# Antibody Fv designs against Pentatricopeptide repeat-containing protein At5g15300-like

Target, from Petrosaviidae (possibly a single domain): MIRKSRRKREHAEIWPWCRSLRALRQIHGLMVVRGFLSDPSTLRELIFCSAISIPFAMPYALQLFDQIPHPDLFIWNTVIRGAAHTATPLDAVSLFSRMELSGARPNKLTFPFLLRACTKLSSPFLGSQFHSKILKLG

Starting Fv, with heavy (HC) and light (LC) chains each numbered sequentially: VH: QVQLQESGPGLVAPSQSLSITCTVSGFSLTSDNVNWVRQPPGKGLEWLGMILPLGFTSYNSALKSRLSISKDNSKSQVFLKMNSLHTDDTARYYCARVVNPKTLYWGQGTTLTVSS VL: DIVLTQSPASLSASVGETVTITCRASGNIDNYLAWYQQKQGKSPQLLVYYASKLADGVPSRFSGSGSGTQYSLKINSLQPEDFGSYYCQHLDNLPTTFGGGTKLEIK

Co-folded model of the target and the binder:
């Protein structure tokens, strides 16, 4: 259920209530009928809610992510972070490969979650590759 | 160019079921929405429900037990299904797409008459 | 669910007059209200979104106002092409609902 007694405002105050898959679906539908899905900040919030805030909602995040033609850096880092905390952390490495192939450039925030994924995969080789990329960023 | 076009049976007997198809072009159902709205003759607009790219649906509360919205992304079609029709379900049925807060695309609508 | 009550249900006015149509919500909708115009035999057309913002191409003689539970659509200097029906719709929560409509007839 979405809270009703909001004062005149943008949609920003609804996102703290996005804490379950049911709430996420309601908020997503509401953003659609309001036409806010064209706003990049709405996409960032939906991705963050599904990839980070709500347990076991990463499949929703990935489906939404696959619909975004030019994800910004926040969205890339958020899905990599979310994937790194699932039972399949190799997905975070795969997302990083897609990021580089798309021409998006990682930043300092991209790699901590990839390093966590490498630890869960028990792959020191991948870990050292990501450490090298971090050092080149300065 | 964006287009939505409704098609349906035109005339249906009471207690039967309705299926109306919204065929879309100029956008992809994998990345966009469709809303359904109806209008009984001489009466106002009534929102029926919608379907999101991921298949999540939301329905008018009064009609929820009788409504089903589904889609076939590969055919660019959205389906409105309604069971247990009454004569009160006689209306023009529209599908619509919301693009942004100030831009909507509507189909031309298709008329359903529920009569013996 | 939010219920929207439009008034009047119908009205007649002469070209050049100013008319006001109201939409009352059963609960606070925080300016998430749209106004539509529908000419006979046509699909609805958006006039106003977020209570007071005009959609593209809408003449400036149309204006929306209000807050909380009380909203209005004003048409200044009524033109012959303004004949038709007008609907409000709330977008505060799902399910979204429409008002009952106002039929505007030009004398």
């Amino acid at each position: 259920m979405i809270r009703k007694s909001r004062r005149k405002r943008e949609h920003a105050e609804i996102w703290p209530w996005c804490r379950s898959l049911r709430a996420l679906r309601q908020i997503h539908g509401l953003m659609v009928v309001r036409g806010f899905l064209s706003d990049p900040s709405t996409l960032r919030e939906l991705i963050f809610c599904s990839a980070i805030s709500i347990p076991f909602a990463m499949p929703y995040a990935l489906q939404l992510f696959d619909q975004i033609p030019h994800p910004d850096l926040f969205i890339w880092n958020t899905v990599i972070r979310g994937a790194a905390h699932t039972a399949t952390p190799l997905d975070a490495v795969s997302l990083f490969s897609r990021m580089e192939l798309s021409g998006a450039r990682p930043n300092k925030l991209t790699f901590p979650f990839l390093l966590r994924a490498c630890t869960k995969l028990s792959s020191p080789f991948l870990g050292s590759q990501f450490h090298s990329k971090i050092l080149k960023l300065g | 160019q964006v287009q939505l076009q409704e098609s349906g049976p035109g005339l249906v007997a009471p207690s039967q079921s309705l299926s109306i198809t919204c065929t879309v072009s100029g956008f992809s159902l994998t990345s966009d929405n469709v809303n359904w709205v109806r209008q009984p003759p001489g009466k106002g607009l009534e929102w029926l429900g919608m379907i999101l790219p991921l298949g999540f649906t939301s329905y008018n509360s009064a009609l929820k037990s009788r409504l089903s919205i589904s889609k076939d992304n590969s055919k660019s079609q959205v389906f409105l299904k309604m069971n247990s029709l009454h004569t009160d379900d006689t209306a023009r049925y529209y599908c619509a797409r919301v693009v942004n807060p100030k831009t909507l695309y509507w189909g031309q609508g298709t008329t359903l008459t529920v009569s013996s | 669910d939010i219920v929207l009550t439009q008034s009047p249900a119908s009205l007649s006015a002469s070209v050049g007059e100013t008319v006001t149509i109201t939409c009352r919500a059963s609960g606070n909708i925080d300016n998430y209200l749209a106004w539509y115009q529908q000419k006979q035999g046509k699909s609805p057309q958006l006039l106003v979104y977020y209570a007071s913002k005009l959609a593209d191409g809408v003449p400036s003689r149309f204006s929306g106002s209000g807050s909380g539970t009380q909203y209005s659509l004003k048409i200044n200097s009524l033109q012959p092409e303004d004949f038709g029906s007008y609907y409000c719709q709330h977008l505060d929560n799902l399910p979204t609902t429409f008002g009952g409509g106002t039929k505007l007839e030009i004398k």

All structures and binding effects here are model predictions, and experiments might show something different.

## 1. LC Tyr32Arg/Tyr50Arg

For LC Tyr32Arg/Tyr50Arg, the model expected binding to fall sharply. Both tyrosines had hydrogen-bonded to the backbone of target Arg9, and LC Tyr32 also hydrogen-bonded to target Arg34 and lay against it and Phe36. The variant could not be placed reliably. Two added positive charges were probably unwelcome beside these target arginines.

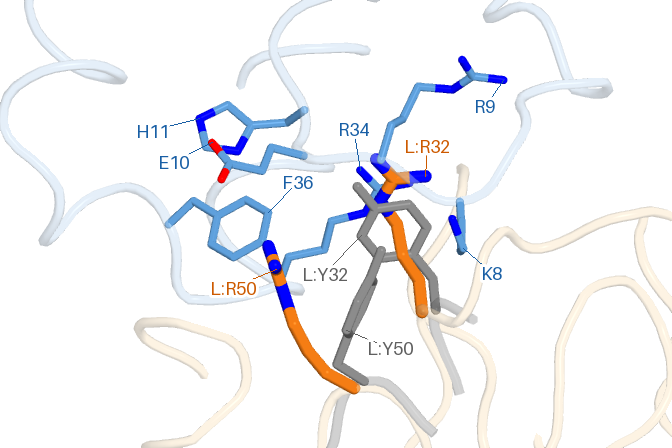
LC Tyr32Arg/Tyr50Arg on the earlier pose near target Arg9, Arg34 and Phe36, with old side chains gray, new ones orange and target residues blue. Each close-up shows one of several predicted models, with close polar atoms joined by dashes; the description keeps to bonds found in a majority of the models.

## 2. HC Asn35Leu/LC Asp30Glu/Tyr50Asp/Leu91Trp

The prediction placed HC Asn35Leu/LC Asp30Glu/Tyr50Asp/Leu91Trp far below the baseline, still the starting Fv. No dependable pose emerged. LC Asp30 and Tyr50 had hydrogen-bonded to the target backbone at Arg7 and Arg9, respectively, while HC Asn35 grazed target Val33. LC Leu91 had rested on that valine, where tryptophan may have been too bulky.

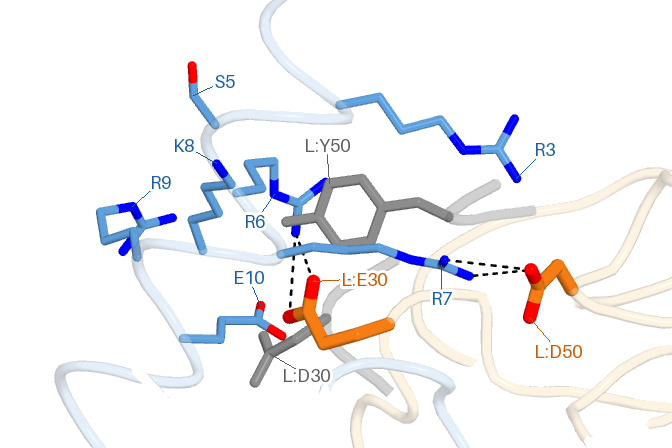
LC Asp30Glu/Tyr50Asp beside target Arg6, Arg7 and Arg9.

## 3. HC Leu54Ile/LC Leu94Tyr

The HC Leu54Ile/LC Leu94Tyr variant showed much poorer predicted binding. HC Leu54 had leaned on target Tyr60 and Gln63, and LC Leu94 had covered target Gly29, Leu30 and Val33. With the new pose uncertain, either isoleucine's earlier branching or tyrosine's bulk could have spoiled a close fit.

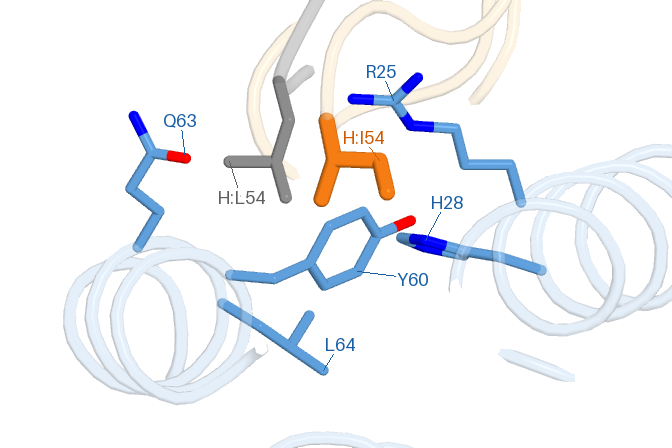
HC Leu54Ile on the earlier pose, near target Tyr60 and Gln63.

## 4. HC Leu52Glu/LC Asp30Tyr

Modelled binding after HC Leu52Glu/LC Asp30Tyr was greatly reduced. HC Leu52 had sat against target His28, Gly29 and Val32, a largely nonpolar patch where burying a carboxylate would probably be costly. The change at LC Asp30 also removed an acid from beside target Arg6 and Arg7. No reliable structure was available to separate these effects.

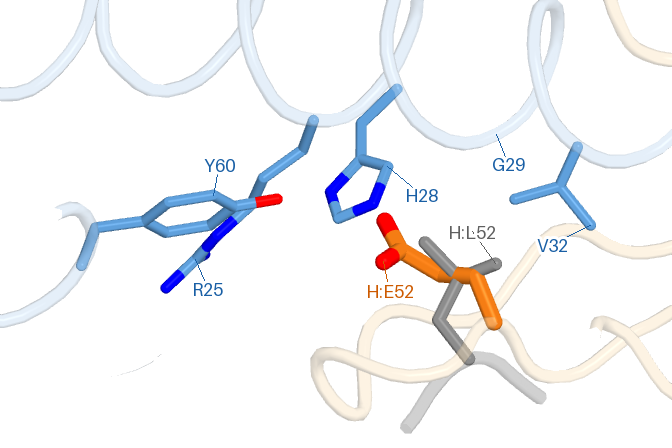
HC Leu52Glu on the earlier pose, facing target His28, Gly29 and Val32.

## 5. HC Thr30Ser/LC Asp30Phe

Computationally, the Fv carrying HC Thr30Ser/LC Asp30Phe bound better than the baseline and replaced it. HC Thr30 had only brushed target Gln67, whereas the serine hydrogen-bonded to it through its own backbone. LC position 30 gave up its contacts with target Arg6 and Arg7, including a hydrogen bond, and laid its new ring against target Arg9 and Glu10. Either the new bond or packing along those long side chains could explain the gain.

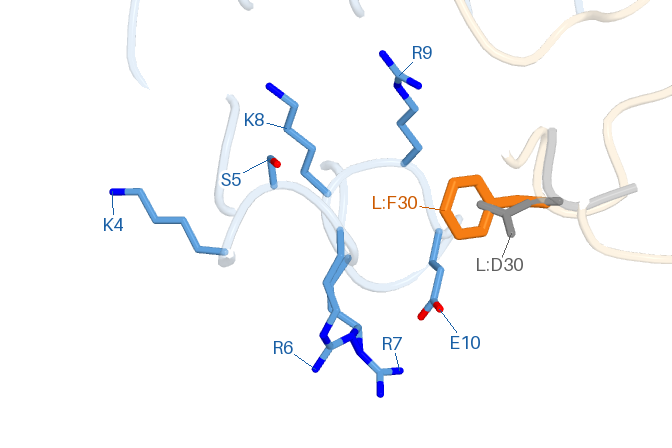
LC Asp30Phe beside target Arg6, Arg7, Arg9 and Glu10.

## 6. HC Ser30Arg/Pro101Asp

The model expected HC Ser30Arg/Pro101Asp to weaken binding severely. HC Ser30 had supplied the backbone bond to target Gln67, and HC Pro101 had nestled against target Gly35 and Phe36. The variant found no settled pose. Losing proline's nonpolar ring and its restraint on CDR-H3 was one plausible cause.

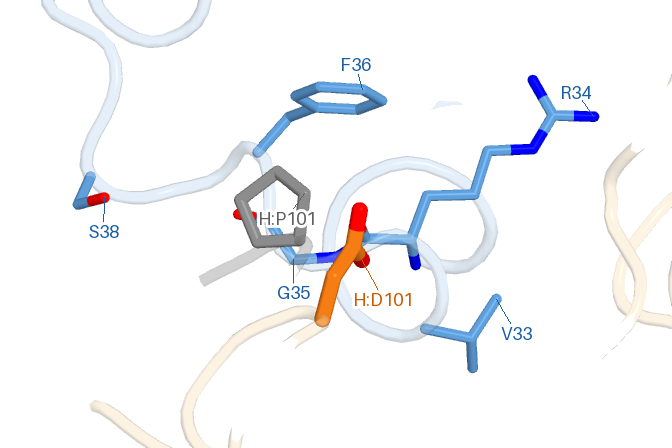
HC Pro101Asp near target Gly35 and Phe36.

## 7. HC Pro101Tyr/LC Asn28Asp/Phe30Lys/Leu91Ile

HC Pro101Tyr/LC Asn28Asp/Phe30Lys/Leu91Ile ranked far below the baseline in predicted binding. LC Asn28 had no lasting target contact by then, but the other changes altered packing at target Gly35 and Phe36 (HC Pro101), Arg9 and Glu10 (LC Phe30), and Val33 (LC Leu91). Tyrosine may have overfilled the proline's space, and lysine added charge near a basic stretch. The pose was too uncertain to confirm either idea.

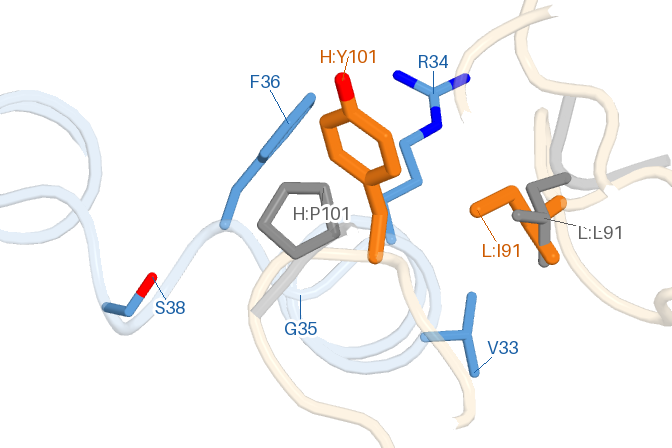
HC Pro101Tyr/LC Leu91Ile on the earlier pose, around target Val33, Arg34, Gly35 and Phe36.

## 8. HC Asn100Leu/LC Asn93Met

The HC Asn100Leu/LC Asn93Met variant was predicted to bind much more weakly and had no trustworthy pose. HC Asn100 had only skimmed target Arg34, Gly35 and Ser38, and LC Asn93 target Arg9 and Leu30. Such light contacts did not explain the loss, though the asparagines may have helped shape their loops.

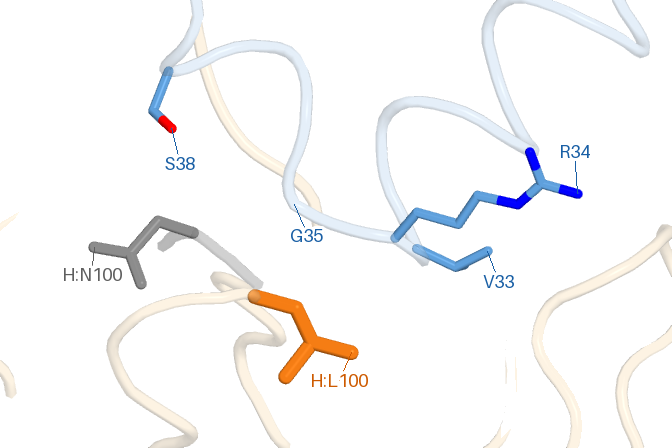
HC Asn100Leu on the earlier pose, near target Arg34, Gly35 and Ser38.

## 9. HC Ser30Lys/LC Phe30Tyr/Leu91Glu/Asn93Thr

After HC Ser30Lys/LC Phe30Tyr/Leu91Glu/Asn93Thr, computed binding dropped steeply, and the Fv could not be positioned with confidence. The changes reached HC Ser30 at target Gln67, LC Phe30 at target Arg9 and Glu10, and the lightly engaged LC Asn93. The clearest suspect was at LC Leu91, which had packed against target Val33 and bonded to Arg34 through its backbone. Glutamate would be a poor partner for the valine.

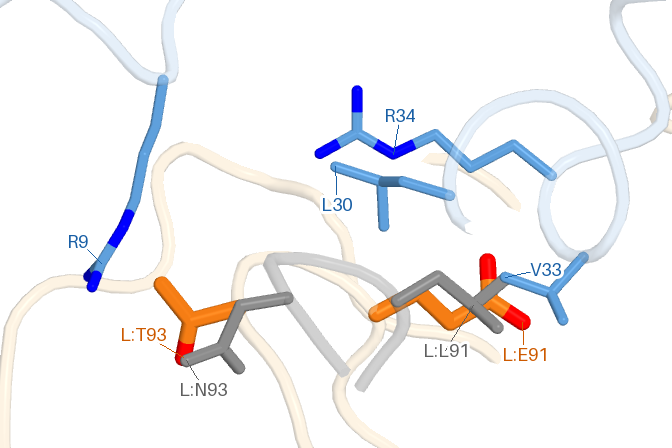
LC Leu91Glu/Asn93Thr on the earlier pose, near target Arg9, Leu30, Val33 and Arg34.

## 10. HC Ser31Arg/Asn33Tyr

In the model, the Fv carrying HC Ser31Arg/Asn33Tyr bound far better than the baseline and took its place. HC Asn33 had packed only against target Val32. Tyrosine kept that contact, extended to target His28, Leu37 and Gln67, and hydrogen-bonded to His28 and Gln67. Its ring and hydroxyl appeared well matched to this mixed polar and nonpolar surface. HC Arg31 also lay along target Gln67, which serine had hardly reached, so neither change could take sole credit.

Nearby, HC Pro53 gained target His28 and Tyr60, HC Leu52 traded target Gly29 and Val32 for Arg25, and HC Met50 lost target Val33.

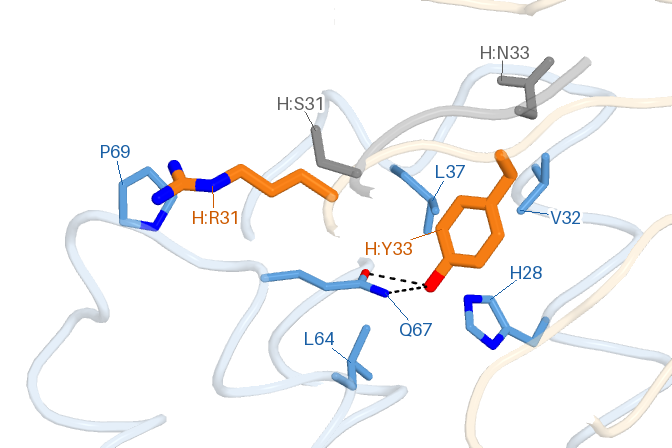
HC Ser31Arg/Asn33Tyr with target His28, Val32, Leu37 and Gln67.

## 11. HC Arg31Glu/LC Tyr32Phe

For HC Arg31Glu/LC Tyr32Phe, the model expected a large fall in binding and gave no firm pose. Glutamate reversed the charge of the side chain lying on target Gln67. Phenylalanine kept the ring that had met target Arg34 and Phe36 but lacked the hydroxyl for bonding to the target Arg9 backbone. Either loss may have mattered.

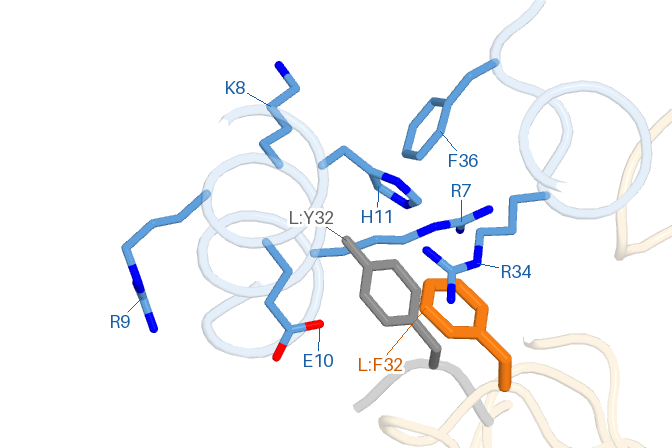
LC Tyr32Phe near target Arg9, Arg34 and Phe36.

## 12. HC Ser30Gly/Tyr33His/Asn100Phe/LC Phe30Leu

The prediction put HC Ser30Gly/Tyr33His/Asn100Phe/LC Phe30Leu far beneath the baseline, without a credible pose. HC Ser30 and Asn100 had been marginal contacts at this stage, and LC Phe30 had been resting on target Arg6. HC Tyr33 had the most to lose, since the shorter histidine probably could not bridge target His28 and Gln67 while covering Val32 and Leu37.

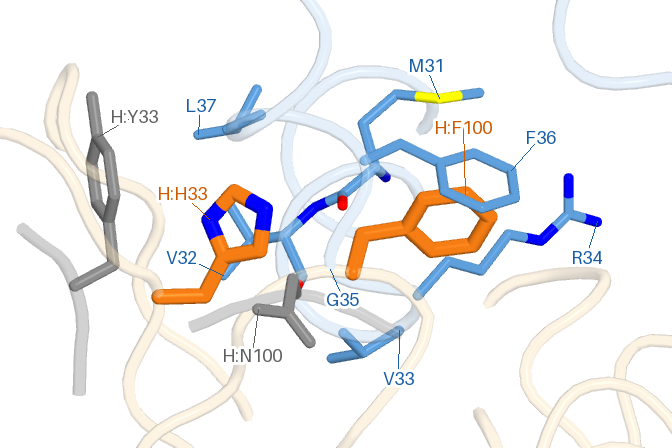
HC Tyr33His/Asn100Phe on the earlier pose, near target Val32, Arg34, Gly35 and Leu37.

## 13. HC Leu54Ile/LC Asp92Tyr

The HC Leu54Ile/LC Asp92Tyr variant showed far poorer predicted binding. LC Tyr92 kept its backbone bond to target Arg34 but lost aspartate's salt bridge to target Arg9. HC Ile54 retained target Tyr60 and Gln63 and gained His28, but lost Pro59 and a backbone bond to Gln63.

HC Tyr33 also left target His28 and Leu37 and bonded to the Val32 backbone. Added packing by HC Met50 and Leu52 apparently did not compensate for the lost salt bridge and displaced tyrosine.

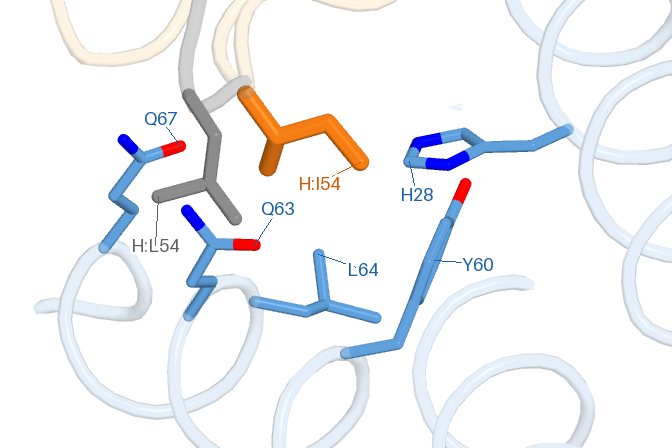
HC Leu54Ile near target His28, Tyr60 and Gln63, with the old binder laid onto the new pose.

## 14. HC Pro53Val/Gly55Asn/Phe56Val/LC Asp92Glu

Predicted binding after HC Pro53Val/Gly55Asn/Phe56Val/LC Asp92Glu improved, making this the baseline. LC Glu92 kept the backbone bond to target Arg34 and moved its salt bridge from Arg9 to that same residue. The longer acid may have secured Arg34 better, although it was not tested alone.

HC Val53 preserved proline's contacts with target His28, Tyr60 and Gln63, and HC position 55 still made no persistent contact. HC Val56 kept target Arg25 but gave up Leu21 and Tyr60. Elsewhere, HC Leu52 returned from target Arg25 to Gly29, HC Tyr33 lost its packing with target Gln67, and HC Leu54 lost its backbone bond to target Gln63.

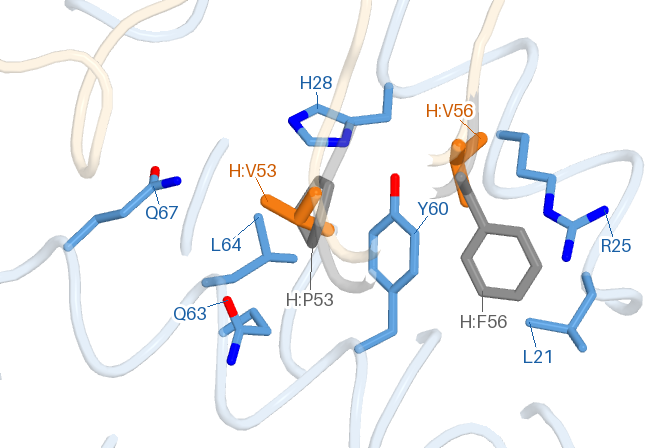
HC Pro53Val/Phe56Val with target Leu21, Arg25, His28, Tyr60 and Gln63.

## 15. HC Asn35Arg/Asn100Glu

Computationally, the Fv carrying HC Asn35Arg/Asn100Glu bound far worse than the baseline, and its pose was unresolved. HC Asn35 had just reached target Val32 and Val33, where a long, charged arginine would probably fit badly. HC Asn100 had grazed target Arg34, Gly35 and Ser38, contacts too slight to reveal what glutamate did.

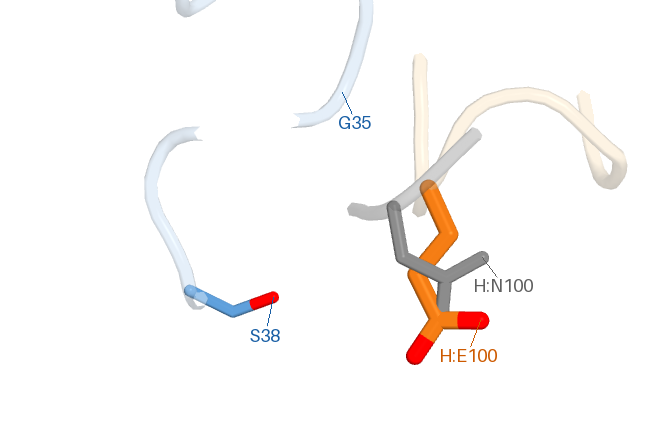
HC Asn100Glu near target Gly35 and Ser38.

## The final Fv and what the target favors

Design 14 was the best overall, with a confidently modelled interface and far better predicted binding than the start. It carried HC Thr30Ser/Ser31Arg/Asn33Tyr/Pro53Val/Gly55Asn/Phe56Val and LC Asp30Phe/Asp92Glu.

Final sequence: VH: QVQLQESGPGLVAPSQSLSITCTVSGFSLSRDYVNWVRQPPGKGLEWLGMILVLNVTSYNSALKSRLSISKDNSKSQVFLKMNSLHTDDTARYYCARVVNPKTLYWGQGTTLTVSS VL: DIVLTQSPASLSASVGETVTITCRASGNIFNYLAWYQQKQGKSPQLLVYYASKLADGVPSRFSGSGSGTQYSLKINSLQPEDFGSYYCQHLENLPTTFGGGTKLEIK

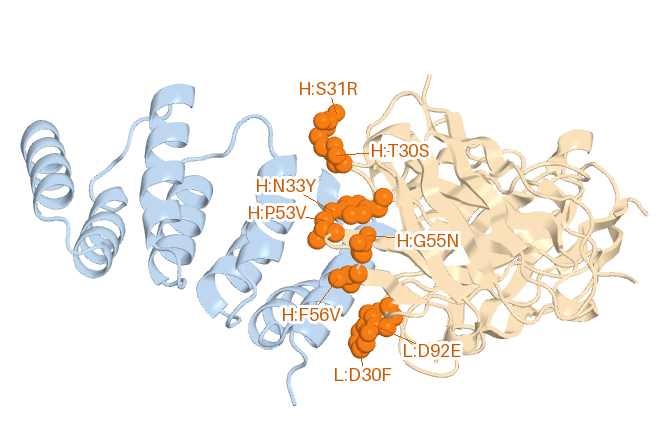
The final complex, with the target pale blue, the binder pale orange and side chains that differ from the start as orange spheres.

The predictions favored nonpolar cover for the target helix bearing Gly29, Leu30, Val32 and Val33, supplied by HC Met50, Leu52 and Val98 and LC Leu91 and Leu94. Beside it, they favored HC Tyr33 bridging target His28 and Gln67, with HC Arg31 along Gln67. Aliphatic side chains at HC 53, 54 and 56 suited the surface around target Tyr60, Gln63 and Arg25, and HC Pro101 suited target Gly35 and Phe36.

Target Arg34 was the other focus, held by LC Tyr32, the backbones of LC 91 and 92, and the charge of LC Glu92. Contacts with the target's basic N-terminal stretch shifted between designs and were not among the final interface's main contacts.

The predictions argued against charge or extra bulk over the nonpolar helix, arginines at LC 32 and 50, and loss of the acid at LC 92. They also discouraged replacing either anchoring tyrosine, HC Leu54, HC Pro101 or the lightly touching HC Asn35, HC Asn100 and LC Asn93. Every design combined changes, so these preferences remain inferences about individual positions.